# Shaping a minibinder against a Gimesia protein

The starting design is an 82-residue minibinder that sets its strands and a loop against a carboxypeptidase regulatory-like domain-containing protein from Gimesia, possibly one domain of the full protein.

Target sequence: MMKSIIYFLAMGALLLTGCGSGAEKLPELSDATGTILLDGKPLAGAQVSFEPQITNSVKAKASFGSTDEQGKFKLRYNATTDGVIPGKQIVRVSKLSGTNEEPGEEILPDKYNTQSTLTAEVTKEGPNDFTFDLKSK

Starting binder: EKKIKLKIKLDDIPEQSLGPIYFGVPTKDDPELFPIRFKRDKKGKIKVFKLELFKNKKKIKKPSFSTKQDGEYLIIDVYIKE

Backbone model:
Amino acid sequence: MMKSIIYFLAMGALLLTGCGSGAEKLPELSDATGTILLDGKPLAGAQVSFEPQITNSVKAKASFGSTDEQGKFKLRYNATTDGVIPGKQIVRVSKLSGTNEEPGEEILPDKYNTQSTLTAEVTKEGPNDFTFDLKSK
Amino acid sequence: EKKIKLKIKLDDIPEQSLGPIYFGVPTKDDPELFPIRFKRDKKGKIKVFKLELFKNKKKIKKPSFSTKQDGEYLIIDVYIKE
């Protein structure tokens, strides 16, 4: 007996129905850390993302981190798992003015976030530790 | 009015979000980029604090959206004036 499985593929939406929904299996991940500087000084409280540039990107997923007082970040794949899918990445960095309670607008140039030109290569073997020295201009 | 539905697994959202998370939706001509900022309420429930849309690298004025949690997913319906 074959049951139809309806997939709704719209704008990052995926509905999976069917036998066994499938236990989600983690892809191969590599640890990645780094440092964000702005005009040579550590940039605290910034959000960092690594977006894998994989040709079979249906399953590619970004990893995220935030910078501490020394501008250091560690990338996480999800709430429980560290790491990044290996390969070439588009890197985006965002820092908002204001506070967490009353956040303001983006203070970094667009070339580091919405129109990012930052890249990195994450290798399976590592070490993967990156420094991005951004300019406020 | 055009509607775009985003379905985001809650476990994929960082526990603390200090800035936007970028969702890219490929199109035939113009990629659509959704920078989305999340907050957690005191019960830990994820809310969309701010949603932006860049179409053809240009920011679209204040798209309206609605959200619904459906199991382990956050569903976001984004409405775009044509």

All structures and changes in binding described here are computed predictions, not measurements.

In the binder's loop, D11 makes a backbone hydrogen bond with target A79, D12 forms a salt bridge with target K61, and L18 lies against target G45 and S66. On the binder's strands, Y22, L33 and F54 gather around target T114, R37 and F49 meet target P103, and K50 pairs with target E105.

Each variant is built on and compared with the template, the best design so far. Replacements are always in the binder, and target residues are labelled as such.

## The loop and the strands around it

Could S17P give the binder a tighter predicted hold on the target? Yes, the modelled hold is tighter. Serine at this loop position only grazes target Q47, and proline does the same, while binder F23 gains a contact with target A10. Proline restricts the backbone, so it may steady the loop, though its own contacts do not explain the gain. S17P joins the template.

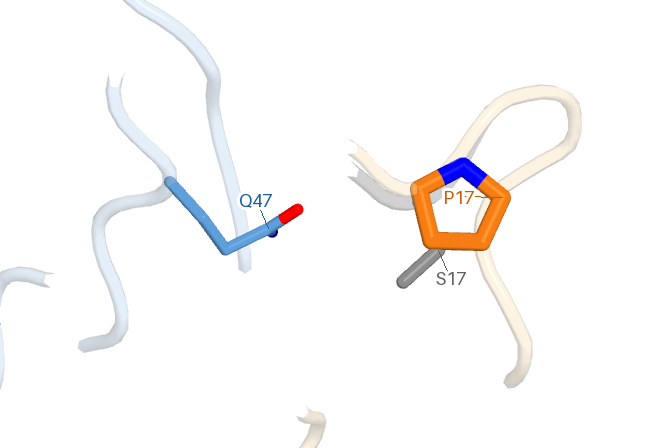
S17P beside target Q47, with the old side chain gray, the new one orange and target residues blue, as in all the close-ups. Dashes in these pictures mark polar contacts in a single prediction; the text goes by what most predictions agree on, which may be fewer bonds.

How, do L18F and Y22F together change predicted binding? They erode it severely, and the variant has no reliable placement on the target. In the template, L18 rests on target G45 and S66, while Y22, on the second strand, lies against target R92, N113 and T114. Added bulk in the loop or the missing tyrosine hydroxyl could be responsible. Neither replacement is kept.

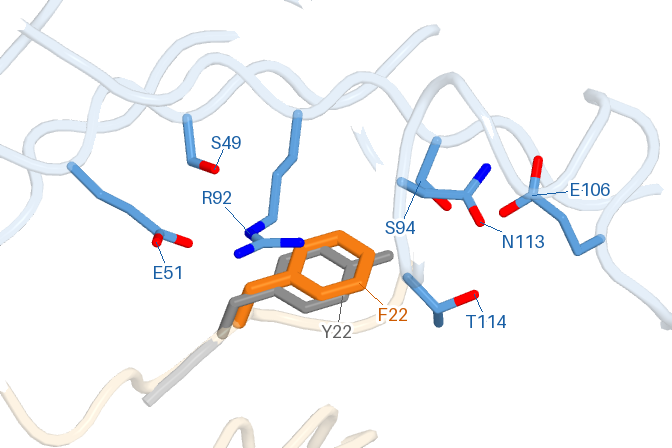
Y22F among target residues including R92, S94, N113 and T114.

What do Y22F and F23M do to predicted affinity? They reduce it. F22 keeps the tyrosine's neighbours, but M23 gives up the phenylalanine's contacts with target A10 and M11. The backbone bond from D11 to target A79 also goes, as does the contact of L18 with target S66. A flexible methionine may fill the space less well than a ring, but either replacement could be at fault. The template stands.

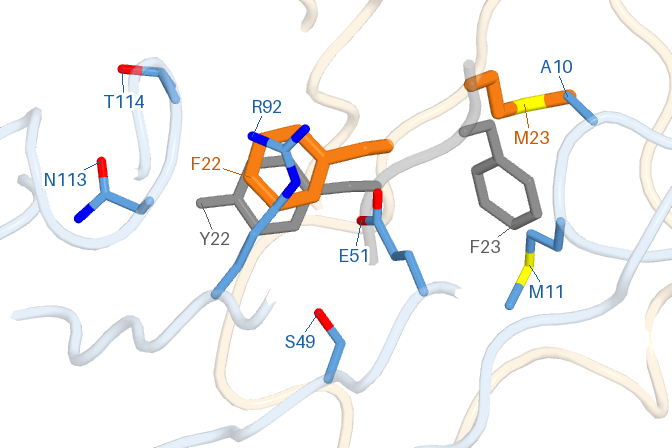
Y22F and F23M with target A10, M11, R92, N113 and T114.

In what direction, if any, would K5R with F54H move predicted binding? It stays about where it is. On the first strand, K5 touches target I6, whereas R5 finds no lasting partner, and F23 also leaves target A10. On the fourth strand, H54 rests against target T114 as the phenylalanine does, suggesting that another flat ring can serve here. The pair is not adopted.

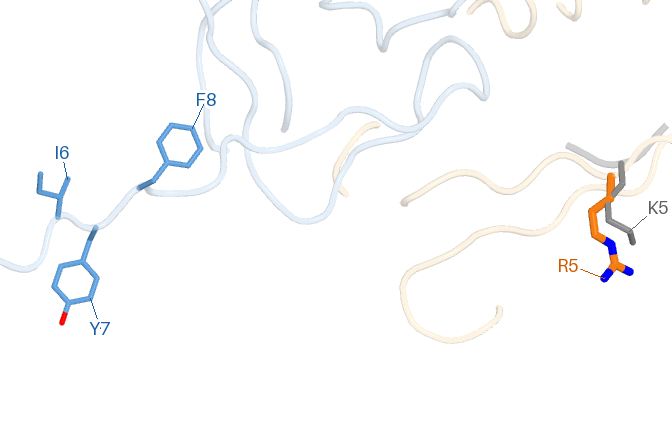
K5R near target I6, Y7 and F8.

What is the predicted verdict on Y22W: tighter, looser or the same? Much looser. Tyrosine sits against target R92, N113 and T114, but with tryptophan the model cannot settle on a bound arrangement. The larger double ring may be hard to accommodate in these surroundings. Y22 stays.

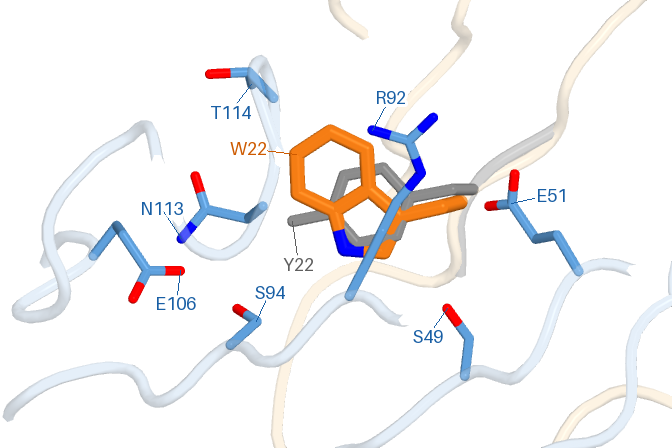
Y22W among target residues including E51, R92, N113 and T114.

## The surface around target Q47 and E51

Could K5R with L18V tighten the modelled hold? Yes, it tightens. R5 trades the lysine's contact with target I6 for a light brush with target L9 and A10. V18 keeps the backbone hydrogen bond to target Q47 and nestles against target A46 and Q47, where leucine meets target G45 and S66.

The binder repositions: Y22 gains a hydrogen bond to target S94 and V25 reaches target L16, while I4 and F23 lose contacts. The shorter valine may let the loop sit closer, though neither replacement is tested alone. Both enter the template.

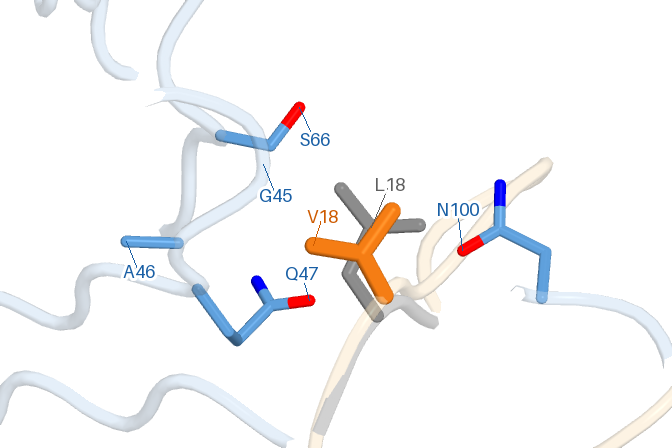
L18V with target G45, A46, Q47 and S66.

How do D12G and P17K change the computed binding? They erode it badly, leaving no dependable model of the complex. In the template, D12 lies against target K61 and P17 skims target Q47. Glycine removes an acidic side chain beside a lysine, and both replacements free the backbone, so a floppier loop is a plausible cause. Both are discarded.

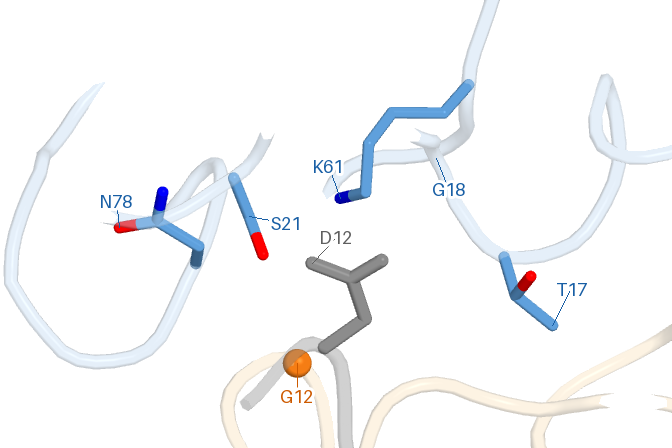
D12G near target K61 and N78, with the variant laid onto the earlier design's pose.

What does G24T do to expected affinity? It raises it greatly. Glycine on the second strand makes only glancing contact with target L16, whereas threonine forms a hydrogen bond to target E51. The binder adjusts its position, and V25 leaves target L16. Threonine offers a hydroxyl to the carboxylate and favors strand conformations far more than glycine does, and both features probably help. G24T is carried forward.

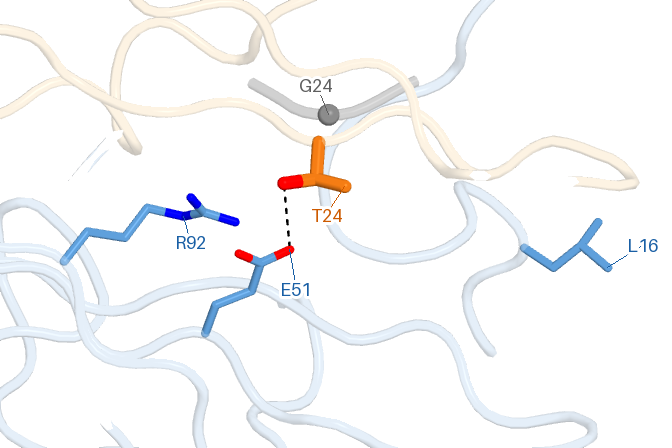
G24T with target L16, E51 and R92.

## The second strand and its neighbours

Which way, if any, would Y22F alone move predicted binding? Sharply downward. The ring still meets target R92 and N113, but without a hydroxyl it cannot hydrogen-bond to target S94. Binder D11, D12 and P14 also lose their contacts with target A79, K61 and F64, despite new contacts from P20 and F23. The hydroxyl appears to help position the wider interface, and tyrosine is retained.

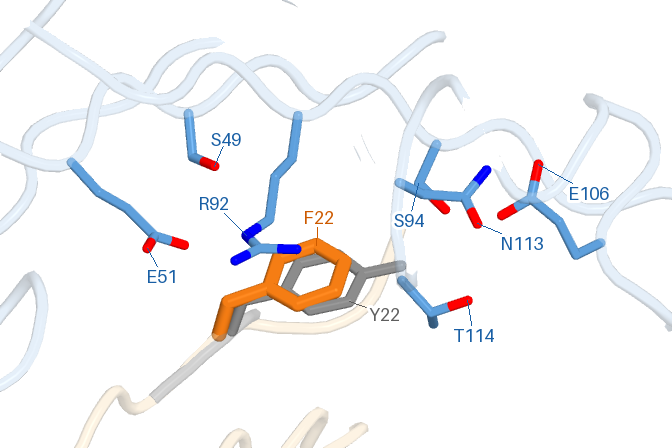
Y22F with target R92, S94 and N113.

Is the modelled binding tighter, looser or the same with V25I and F54H? Far looser. V25 touches target L9, while the longer isoleucine meets target Y7 instead. H54 keeps the contact with target T114, but Y22 loses its bond to target S94, and P20 and I21 come away from target L96 and Q47. The earlier variant containing F54H casts suspicion on V25I, although the template has changed since then. Neither is kept.

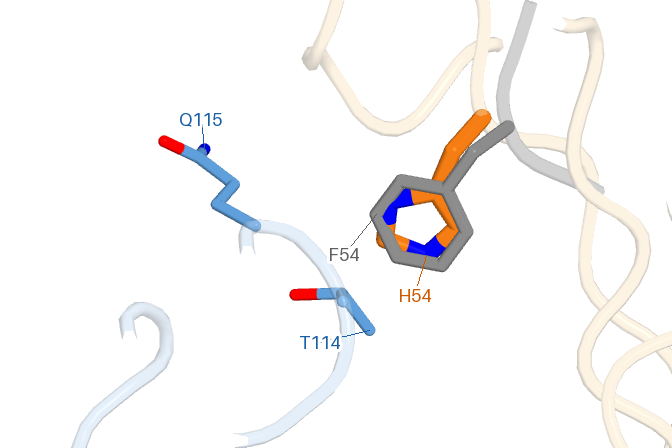
F54H beside target T114 and Q115.

Could P20I with Y22W give a tighter predicted hold? No, the hold stays similar. P20, in the loop, lies against target S94 and L96, whereas I20 turns to target Q47, touching it and bonding to it through the backbone. W22 keeps target R92 and N113 and adds target T114, but lacks the bond to target S94.

As the binder resettles, Q16 reaches target Q47 and S66 and P17 reaches target N100, while V18 lets go of target A46 and Q47. Gains and losses seem to balance, and the template is unchanged.

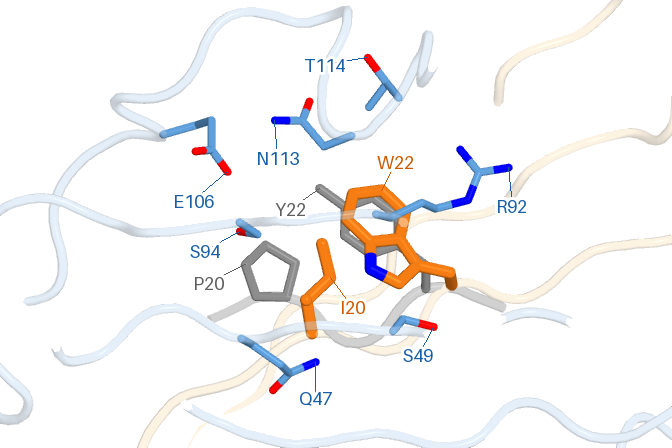
Y22W and P20I with target Q47, R92, S94, N113 and T114.

How does Y22W by itself change predicted binding on this template? It erodes it heavily. Tryptophan again meets target R92, N113 and T114 without bonding to target S94. D12 moves from target K61 to target N78 and A79, and the backbone bonds from D11 to target A79 and V18 to target Q47 break. P20I therefore seems to compensate in the previous variant, perhaps by letting the loop rearrange around the larger ring. Y22 remains.

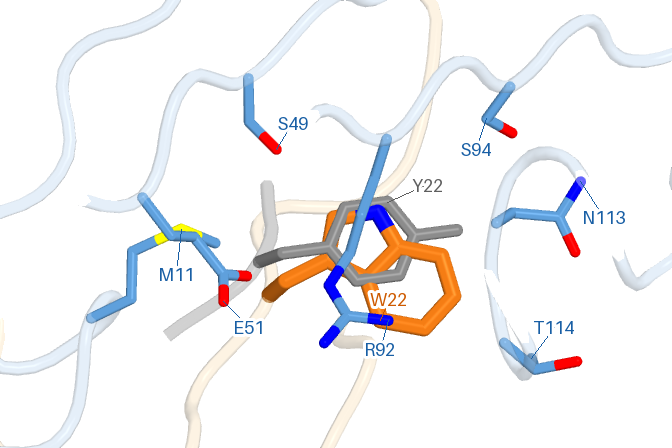
Y22W among target residues including M11, R92, S94, N113 and T114.

## The outer strands and the loop

What does K39E do to computed affinity? It reduces it greatly. K39, on the third strand, rests against target P103, but glutamate makes no lasting contact, and I21 also loses target Q47. Lysine's long hydrocarbon stem can lie along a proline ring. Glutamate is shorter and brings negative charge toward a target loop containing E101 and E105, so either feature might matter. K39 stays.

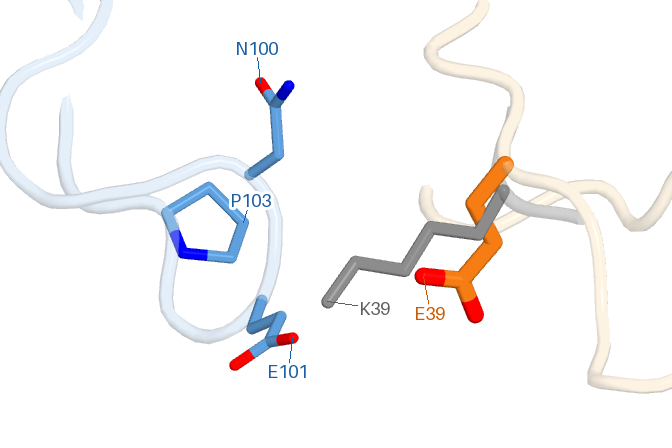
K39E near target N100, E101 and P103.

In what direction would V18L with K50M move expected binding? Steeply downward, with no trustworthy bound position. In the template, V18 fits against target G45, A46 and Q47, and K50, on the fourth strand, forms a salt bridge with target E105. Methionine cannot make that bridge, and leucine restores bulk to the loop. Their separate effects are unknown, and both are dropped.

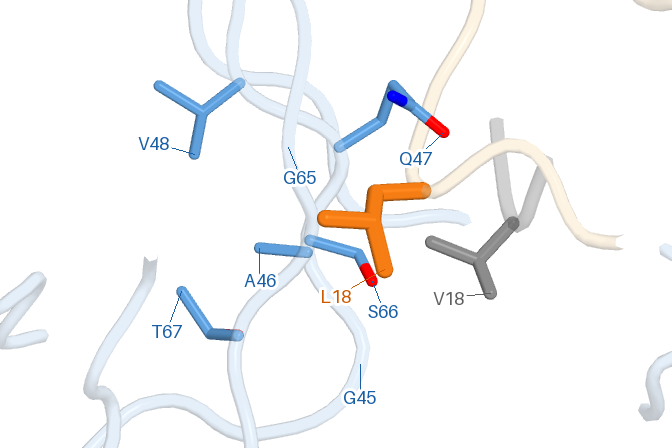
V18L near target G45, A46, Q47 and S66, with the variant laid onto the earlier design's pose.

What is the model's verdict on K39N: tighter, looser or the same? Much looser. Asparagine loses the lysine's contact with target P103, and F49 slips off that proline too. Since asparagine is neutral, repulsion cannot account for both results at this position. Lysine's reach, its positive charge or both seem to be needed, and it is retained.

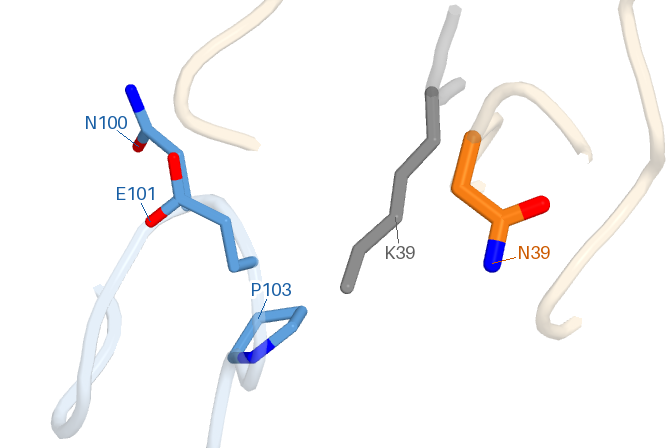
K39N near target N100, E101 and P103.

Could F54G with I80L strengthen the predicted hold? No, it becomes far looser. Glycine removes the ring that covers target T114, while position 80, on the sixth strand, makes no regular target contact with either side chain. The binder moves, D12 loses its salt bridge with target K61, and V18 loses target A46 and its bond to target Q47. The missing ring is the likelier cause, though I80L could affect the fold. Neither is adopted.

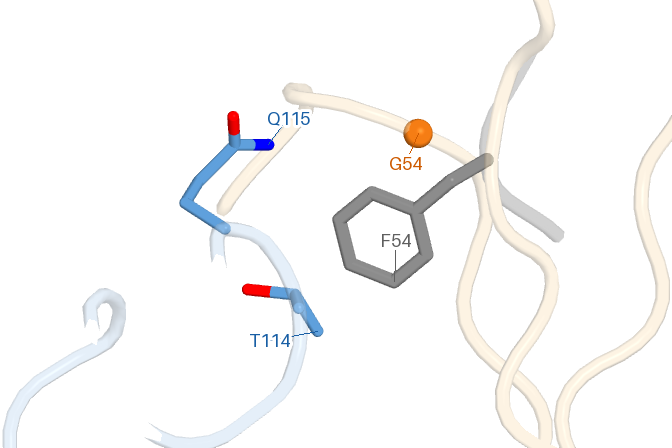
F54G beside target T114 and Q115.

How does F49W change the modelled binding? It erodes it markedly. On the fourth strand, tryptophan lies against target P103 just as phenylalanine does, but K39 loses its contact with that proline. The bigger ring may crowd out the lysine, which would fit the results of replacing K39 directly. F49 stays.

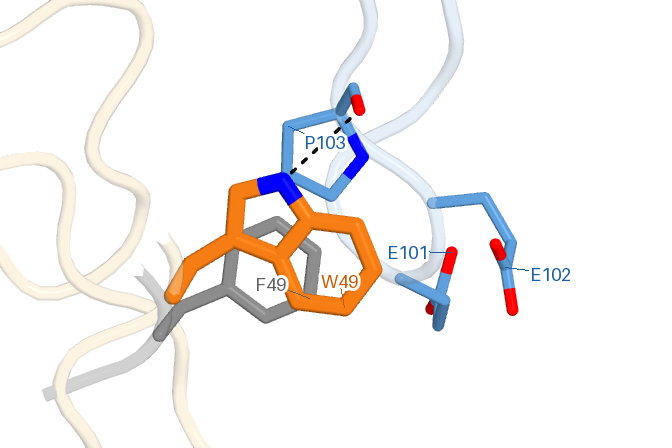
F49W with target E101, E102 and P103.

## What the target wants from a binder

The best design carries K5R, S17P, L18V and G24T. It is predicted to bind far better than the start, with a confidently modelled interface.

Final binder: EKKIRLKIKLDDIPEQPVGPIYFTVPTKDDPELFPIRFKRDKKGKIKVFKLELFKNKKKIKKPSFSTKQDGEYLIIDVYIKE

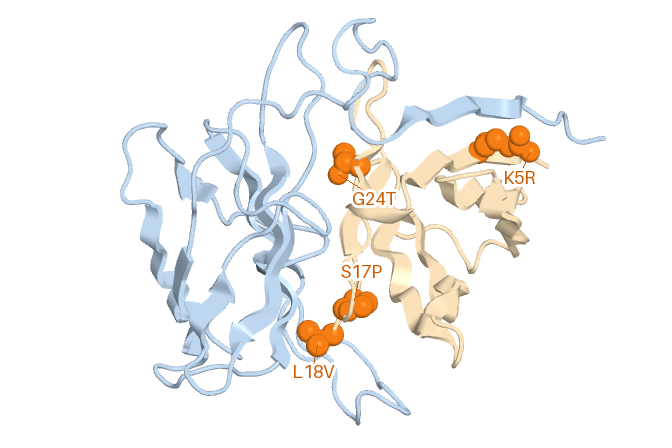
The whole final complex, with the target pale blue, the binder pale orange and the side chains that differ from the start as orange spheres.

The predictions favor hydroxyl-bearing side chains on the binder's second strand: T24 to bond with target E51, and Y22 to bond with target S94 while its ring meets target R92 and N113. In the loop they favor proline at 17 and, on evidence from paired replacements, a compact valine at 18 beside target Q47 and aspartate at 12 beside target K61.

Around target P103, the model prefers a long, positive lysine at binder position 39 and a ring no larger than phenylalanine at 49. Less certainly, it favors K50 opposite target E105, a ring at 54 over target T114, and valine at 25. The first strand pairs with target I5 and Y7 through its backbone, so the value of the R5 side chain remains unclear.

The predictions argue against removing the Y22 hydroxyl, enlarging that ring without a compensating change, putting a shorter acidic or neutral side chain at 39, or placing tryptophan at 49. A replacement can keep its local contacts and still disturb others, so judge each one across the whole interface.